# A minibinder against a viral tail protein

The target is a tail protein from a viral metagenome, and the sequence used may represent a single domain of it. The site is a surface of beta strands and their adjoining loops, offering backbone for strand pairing as well as hydrophobic and charged side chains.

Target sequence: MTDVYTALEERTCMAPGARVVVSANVPATAGDYLVPIPFRGRLVHCQTSVVVAVGATNAITLKLEKDAAGGTSLGSATIAASAAVGTEDTATLTAGATDDTMTLDNQDICLAVTGSQTTGNMNVFMIFEHARTGG

Starting binder, 85 residues: MLIIEGKGLDPELIKLAEESIKFAKKNGLRPDPVVGYVFKEGDKPYVPAVVLDLEGEEAIEEFEKNRERLEKRATKYLRIVLNEQ

Here is the predicted structure of the unmutated complex.
Amino acid sequence: MTDVYTALEERTCMAPGARVVVSANVPATAGDYLVPIPFRGRLVHCQTSVVVAVGATNAITLKLEKDAAGGTSLGSATIAASAAVGTEDTATLTAGATDDTMTLDNQDICLAVTGSQTTGNMNVFMIFEHARTGG
Amino acid sequence: MLIIEGKGLDPELIKLAEESIKFAKKNGLRPDPVVGYVFKEGDKPYVPAVVLDLEGEEAIEEFEKNRERLEKRATKYLRIVLNEQ
Repeated sequence: MTDVYTALEERTCMAPGARVVVSANVPATAGDYLVPIPFRGRLVHCQTSVVVAVGATNAITLKLEKDAAGGTSLGSATIAASAAVGTEDTATLTAGATDDTMTLDNQDICLAVTGSQTTGNMNVFMIFEHARTGG
Repeated sequence: MLIIEGKGLDPELIKLAEESIKFAKKNGLRPDPVVGYVFKEGDKPYVPAVVLDLEGEEAIEEFEKNRERLEKRATKYLRIVLNEQ
């Protein structure tokens, strides 16, 4: 534990770490999509919701990566082929995603989509827990 | 939902904000503040994003300290007040 203030925020009932939602819309088409995170925080939850139905070719994978494409994985979700509008999927967070070393400090998060789809898009809702500066 | 500040308003950004507010409410949380932004910096593949604070004065304080920088950096920006009592 190298960030004492962050650790204290995580563990106190009287001053729980603030939660911040950051959202983006991304295509189901393979690509790397950047989202700026304008604060210091850790990813604690991610849910997708289909806005335009995903094509029938195959399932797609959404990977959340720290800072840039190919960065340290924070989690991933699979969205089924032919997923209809309103289909929700919850990402599985990478083991240790809440560790100090996984904190984003005014960095980007990369939403990396892989698969063979040419149609569809989805909202990606991310919940971060705010981390104090000084770690 | 009422837009109180804006630069280059984008219908897709407004729609994302609406869906983000729904997500927050569905999870039993009340967002305040709500800010949408789009960056365009070189060839970086930035997508439109919305930030909303669900539960905390400290995240609000950090965001407010950085809000002017965020607005200056963004090519499109909006700040929203919820129209609910």

The starting binder laid its strand 3 along the target's backbone at Val21, Ser23 and Leu34. Its helix 1 rested on the target's Phe125 and Ile127, while helix 2 reached Pro38, His130 and Arg132. All structures and binding outcomes here were computed, and none was measured. Each candidate was made from the running best and compared with it.

## Strand 3 and its neighbours

The first candidate carried V51I, at a strand 3 valine that packed on the target's Val22 and Pro38. Introducing it was predicted to leave affinity about the same, and it was not kept. Isoleucine touched the same residues, so its extra methyl group apparently added little.

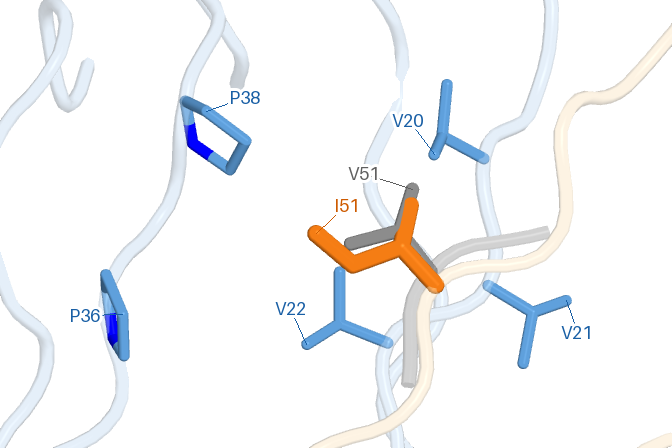
V51I beside target Val22 and Pro38, with the old side chain gray, the new one orange and target residues blue. Only one of the repeated predictions is pictured each time, with dashes for its possible hydrogen bonds; a bond that most other predictions lack is treated as absent in the text.

Next came S20A and L52I. The helix 1 serine had hydrogen-bonded to target Ser23, and the strand 3 leucine had packed on target Val21 and paired with its backbone. In the model, this variant bound about as tightly as the running best, which stayed. Alanine lost the hydrogen bond and isoleucine kept only the pairing, suggesting that neither side-chain contact was essential.

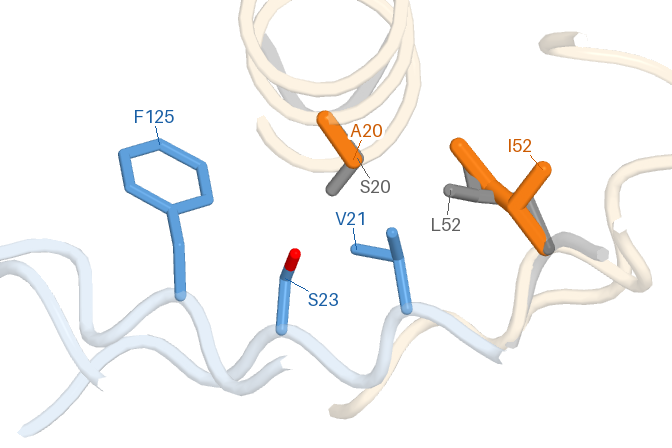
S20A and L52I with target Val21, Ser23 and Phe125.

Y37F removed a strand 2 hydroxyl from a residue that packed on target Pro36 and hydrogen-bonded to its backbone, while A49L enlarged a residue grazing target Ser23 and Val35. With both installed, the design was a weaker predicted binder and was dropped. Phenylalanine made no lasting contact, leucine only brushed Ser23, and the binder shifted, losing the backbone bond from its Pro45 to target Leu34. Either edit could have been responsible.

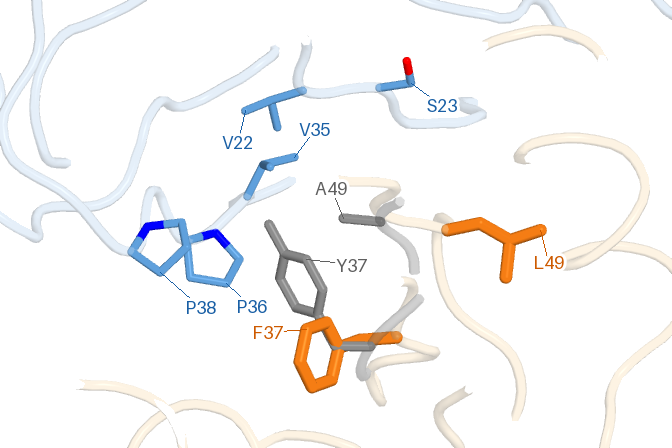
Y37F and A49L near target Ser23, Val35 and Pro36.

V47G came with E55W. The valine had packed on target Tyr33 and paired with Leu34, whereas the loop glutamate had hardly reached target Ala18 and Arg19. The substitutions reduced predicted affinity and were discarded. The pose moved, glycine lost the valine's contacts, and tryptophan found no partner. Glycine's flexibility may have loosened the strand, though it was not tested alone.

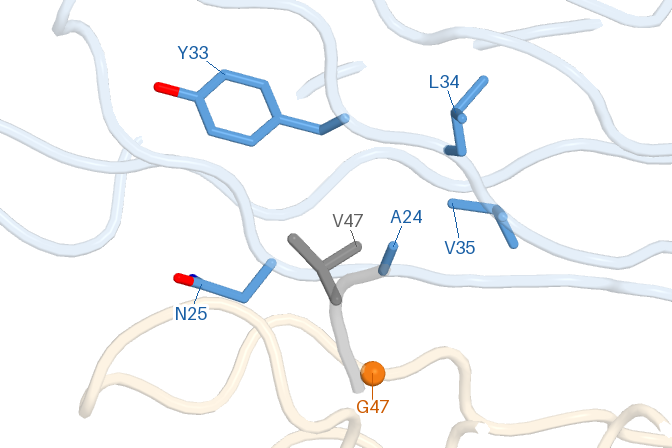
V47G among target Ala24, Asn25, Tyr33 and Leu34.

## Helix 2 and the strand beside it

D53S altered a loop residue that skimmed target Arg19 and Val20, and A59I a helix 2 residue that skimmed Ala18. Introducing them raised predicted affinity, and this candidate became the running best. Serine remained peripheral, but isoleucine packed on target Val20, Phe39 and His130. The binder's Pro48 also paired with target Asn25, and its Glu62 hydrogen-bonded to Asn106. Covering that largely hydrophobic patch was the likeliest benefit, although the edits were not separated.

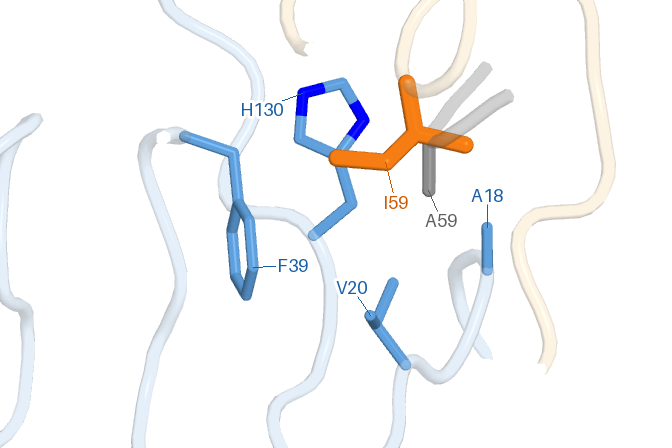
A59I with target Ala18, Val20, Phe39 and His130.

Y46I replaced a strand 3 tyrosine that lay on target Leu34, Pro36 and Asp108 and hydrogen-bonded to the last; L70K replaced a helix 2 leucine on target Pro38. The variant was predicted to bind far less tightly and was rejected. Lysine packed on both prolines and formed a salt bridge with Asp108, but isoleucine lost contact and the pose shifted. The new bridge probably could not make up for the missing aromatic ring.

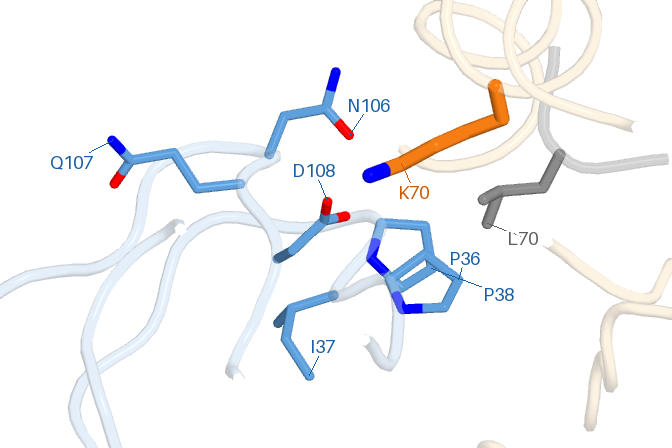
L70K near target Pro36, Pro38 and Asp108, with the old binder laid onto the new pose.

V51K put a charge where valine had packed on target Val22 and Pro38. With it installed, the modelled binder was inferior, so valine stayed. Lysine additionally reached target Val20 and Phe39, but burying a charge among nonpolar groups likely cost more than that packing returned. Uncharged isoleucine had been tolerated here.

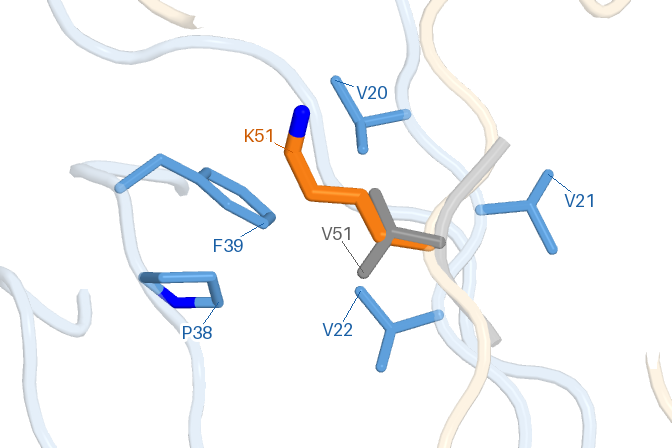
V51K among target Val20, Val22, Pro38 and Phe39.

K26E and E58D each changed a salt-bridging residue: the helix 1 lysine had paired with target Glu88, and the helix 2 glutamate with target Arg132. Together they were neutral for predicted affinity and were not adopted. The Glu88 bridge vanished while aspartate held the Arg132 bridge, suggesting that the former was dispensable.

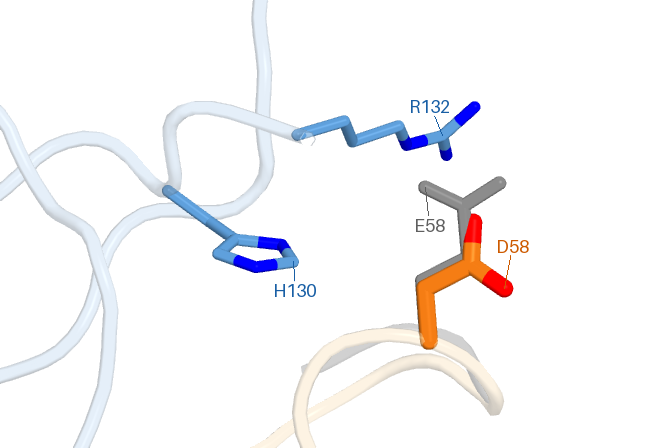
E58D with target His130 and Arg132.

K26R revisited the partner of target Glu88, alongside Y46Q at the tyrosine on target Leu34, Pro36 and Asp108. Introducing the pair lowered computed affinity, and it was set aside. Arginine preserved the bridge, but glutamine only grazed Leu34, and the binder's Pro45 lost its backbone bond there. Suspicion again fell on removing the tyrosine, though that was never isolated.

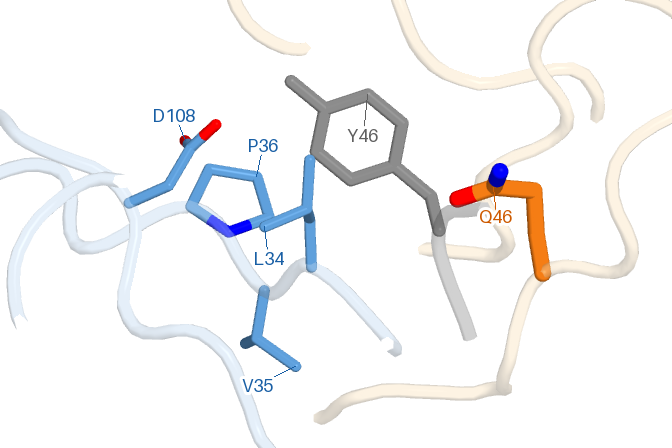
Y46Q beside target Leu34, Pro36 and Asp108.

G56N added a side chain at a loop position with no stable target contact. The variant was expected to bind about as tightly as the running best, and glycine was retained. Asparagine packed on target Ala18, presumably too marginal a contact to matter.

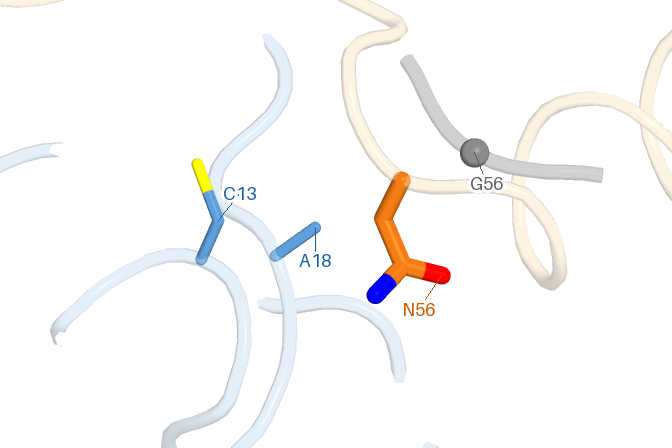
G56N near target Cys13 and Ala18.

## Around target Ser23 and His130

V50Y enlarged a strand 3 residue whose backbone paired with target Ser23. With tyrosine installed, the binder was predicted to be poorer, and the edit was dropped. That pairing disappeared, as did the binder's Val51 packing on target Val22. The ring may have been too bulky for the strands to stay close.

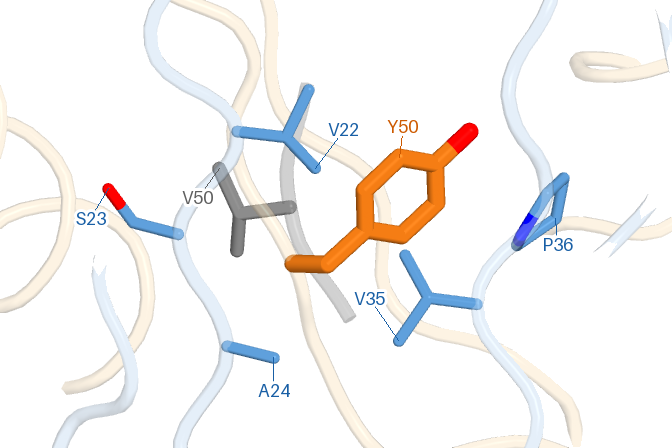
V50Y with target Val22, Ser23 and Val35.

L16A shortened the helix 1 leucine that packed on target Ser23, Ala24 and Asn123. The substitution reduced modelled affinity and was not carried forward. Alanine scarcely reached Ser23, and the binder's Glu19 came off target Phe125. Leucine's length probably helped seat the helix.

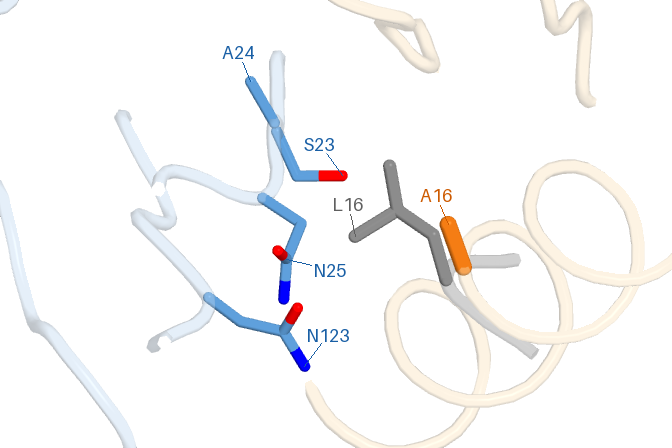
L16A facing target Ser23, Ala24 and Asn123.

L16V shortened that leucine less, and came with E62L in helix 2. The glutamate had packed on target Phe39 and Arg40 and hydrogen-bonded to Asn106, His130 and the Arg40 backbone, despite lying near acidic Asp105. Introducing both lowered predicted affinity, so neither was kept. Valine held only Ser23; leucine packed on target Met14, Phe39 and His130 but could not replace the hydrogen bonds. The Arg132 bridge also broke, and both edits plausibly contributed.

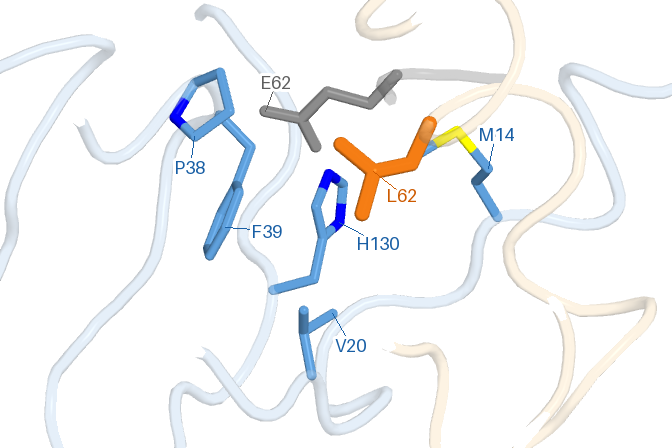
E62L near target Met14, Phe39 and His130, with the old binder laid onto the new pose.

E19M changed the helix 1 glutamate resting on target Phe125. This variant was computed to bind about as tightly as the running best, which stood. Methionine packed on the same ring, suggesting that the contact depended on the side chain's aliphatic portion rather than its charge.

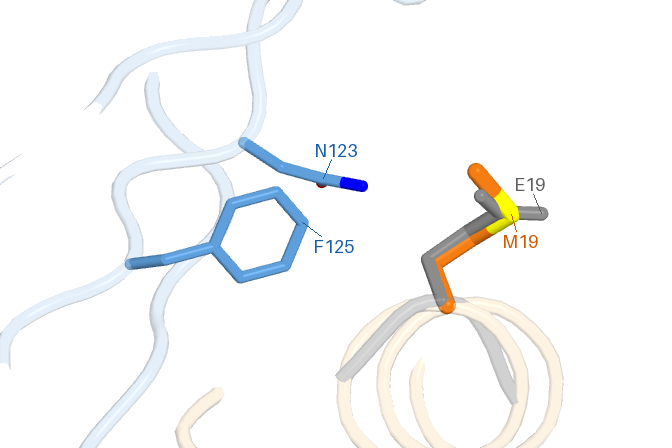
E19M with target Asn123 and Phe125.

## Helix 2 and its preceding loop

E58I replaced the glutamate that packed against and salt-bridged target Arg132. With it installed, the design was an inferior predicted binder and was discarded. Isoleucine made no steady contact, and the binder's Ile59 left target Phe39. Since aspartate had been tolerated, the negative charge probably anchored this end of the helix.

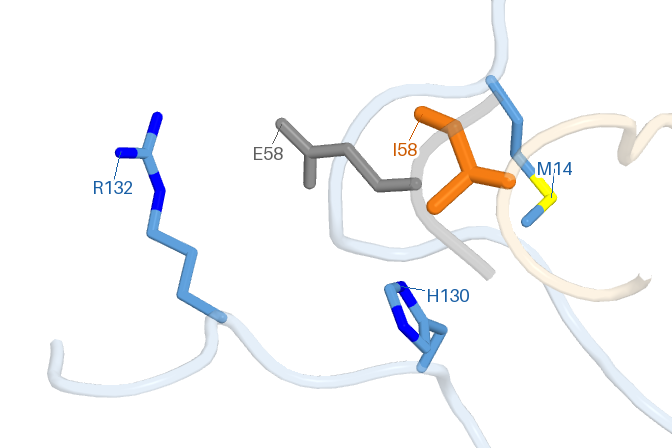
E58I near target His130 and Arg132.

E12S changed a helix 1 residue without lasting target contact, and L54Y a loop leucine on target Val20. The substitutions reduced predicted affinity and were rejected. Serine stayed clear of the target, tyrosine packed on Ala18 instead of Val20, and the binder's Glu62 lost its bond to target Asn106. A poorer fit in the loop seemed the likelier cause, without being isolated.

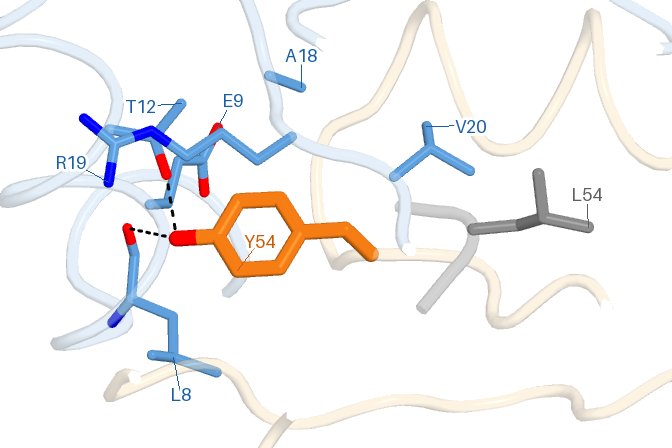
L54Y near target Ala18, Arg19 and Val20.

S53A changed the serine skimming target Arg19, Val20 and Val21, while E58F again replaced the partner of target Arg132. Introducing them lowered modelled affinity, leaving the running best unchanged. Alanine lost touch, phenylalanine settled on target His130, and the binder's Ile59 again left Phe39. This was consistent with a need for an acid at position 58.

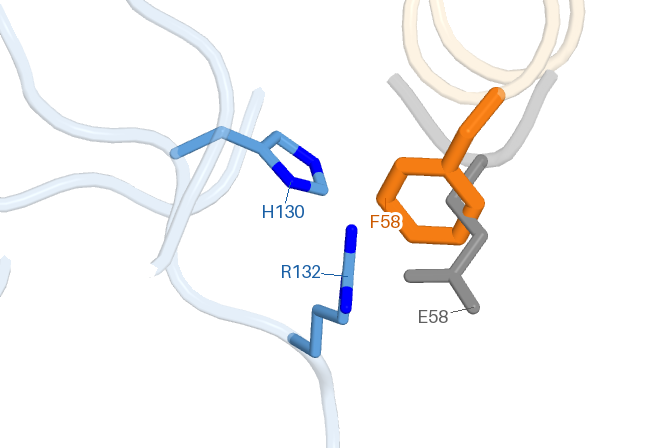
E58F with target His130 and Arg132.

## The middle of strand 3

P48T replaced the proline whose backbone bonded to target Asn25. The variant was predicted to bind more tightly and became the running best. Threonine packed on target Val35, and the pairing slid by one residue: the binder's Val47, Ala49 and Val51 now bonded to target Asn25, Ser23 and Val21. The binder's Tyr46 gained target Tyr33 and the Leu34 backbone, while the Glu88 bridge and the binder's Tyr37 contacts with Pro36 were lost. Threonine favors strands and, unlike proline, has a backbone NH, which may have allowed more regular pairing.

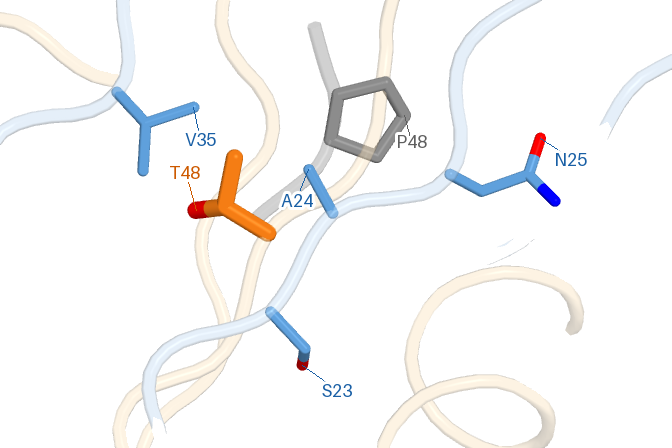
P48T with target Ser23, Asn25 and Val35.

V50W enlarged a valine that, in this new pose, packed on target Pro38. With tryptophan installed, the predicted binder was far inferior, and the edit was dropped. The ring packed on target Val22, Pro36 and Pro38 and hydrogen-bonded to the Pro36 backbone. However, the binder's Phe63 lost its backbone bond to Pro38, and its Glu62 no longer packed on His130. Like tyrosine earlier, tryptophan was probably too large, here displacing helix 2.

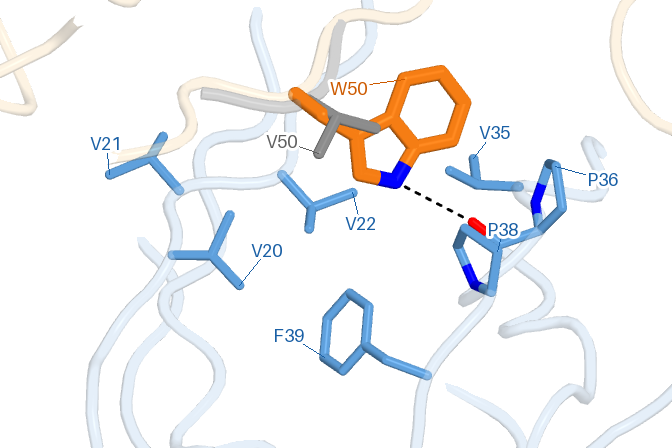
V50W among target Val22, Pro36, Pro38 and Phe39.

## The whole interface

The best design overall combined D53S, A59I and P48T. It was predicted to bind far better than the starting design, with a confidently modelled interface.

Final binder: MLIIEGKGLDPELIKLAEESIKFAKKNGLRPDPVVGYVFKEGDKPYVTAVVLSLEGEEIIEEFEKNRERLEKRATKYLRIVLNEQ

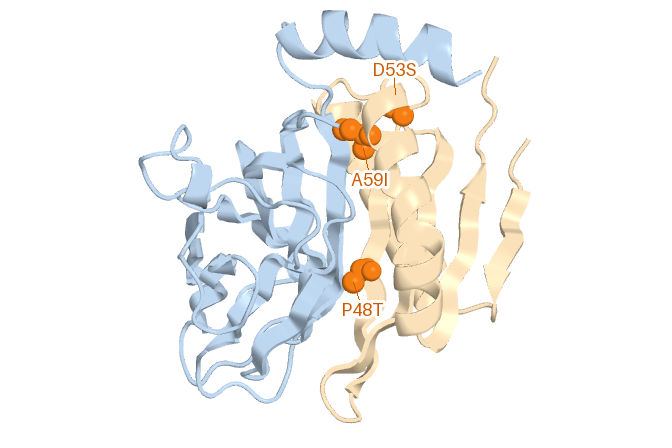
The final complex, with the target pale blue, the binder pale orange and side chains that differ from the start as orange spheres.

The predictions favored a binder strand paired with target Val21, Ser23 and Asn25, with threonine rather than proline at binder position 48 and compact, uncharged residues at 50 and 51. They appeared to favor tyrosine at 46, over target Tyr33 and Leu34. In helix 1, Leu16 suited the surface around target Ala24 and Asn123, while Phe23 covered target Val21, Phe125 and Ile127 in both the starting and final models.

In helix 2, the models favored isoleucine at 59 against target Val20, Phe39 and His130, with a hydrogen-bonding glutamate at 62. The binder's Phe63, Asn66 and Leu70 completed the packing around target Pro38. An acid at 58 was preferred in the earlier pose, although its Arg132 bridge was not among the final contacts.

The predictions argued against aromatic bulk at 50, lysine at 51, a shorter side chain at 16 and, less certainly, glycine at 47. Extra side-chain contacts did not help when they came with a buried charge or the loss of backbone hydrogen bonds.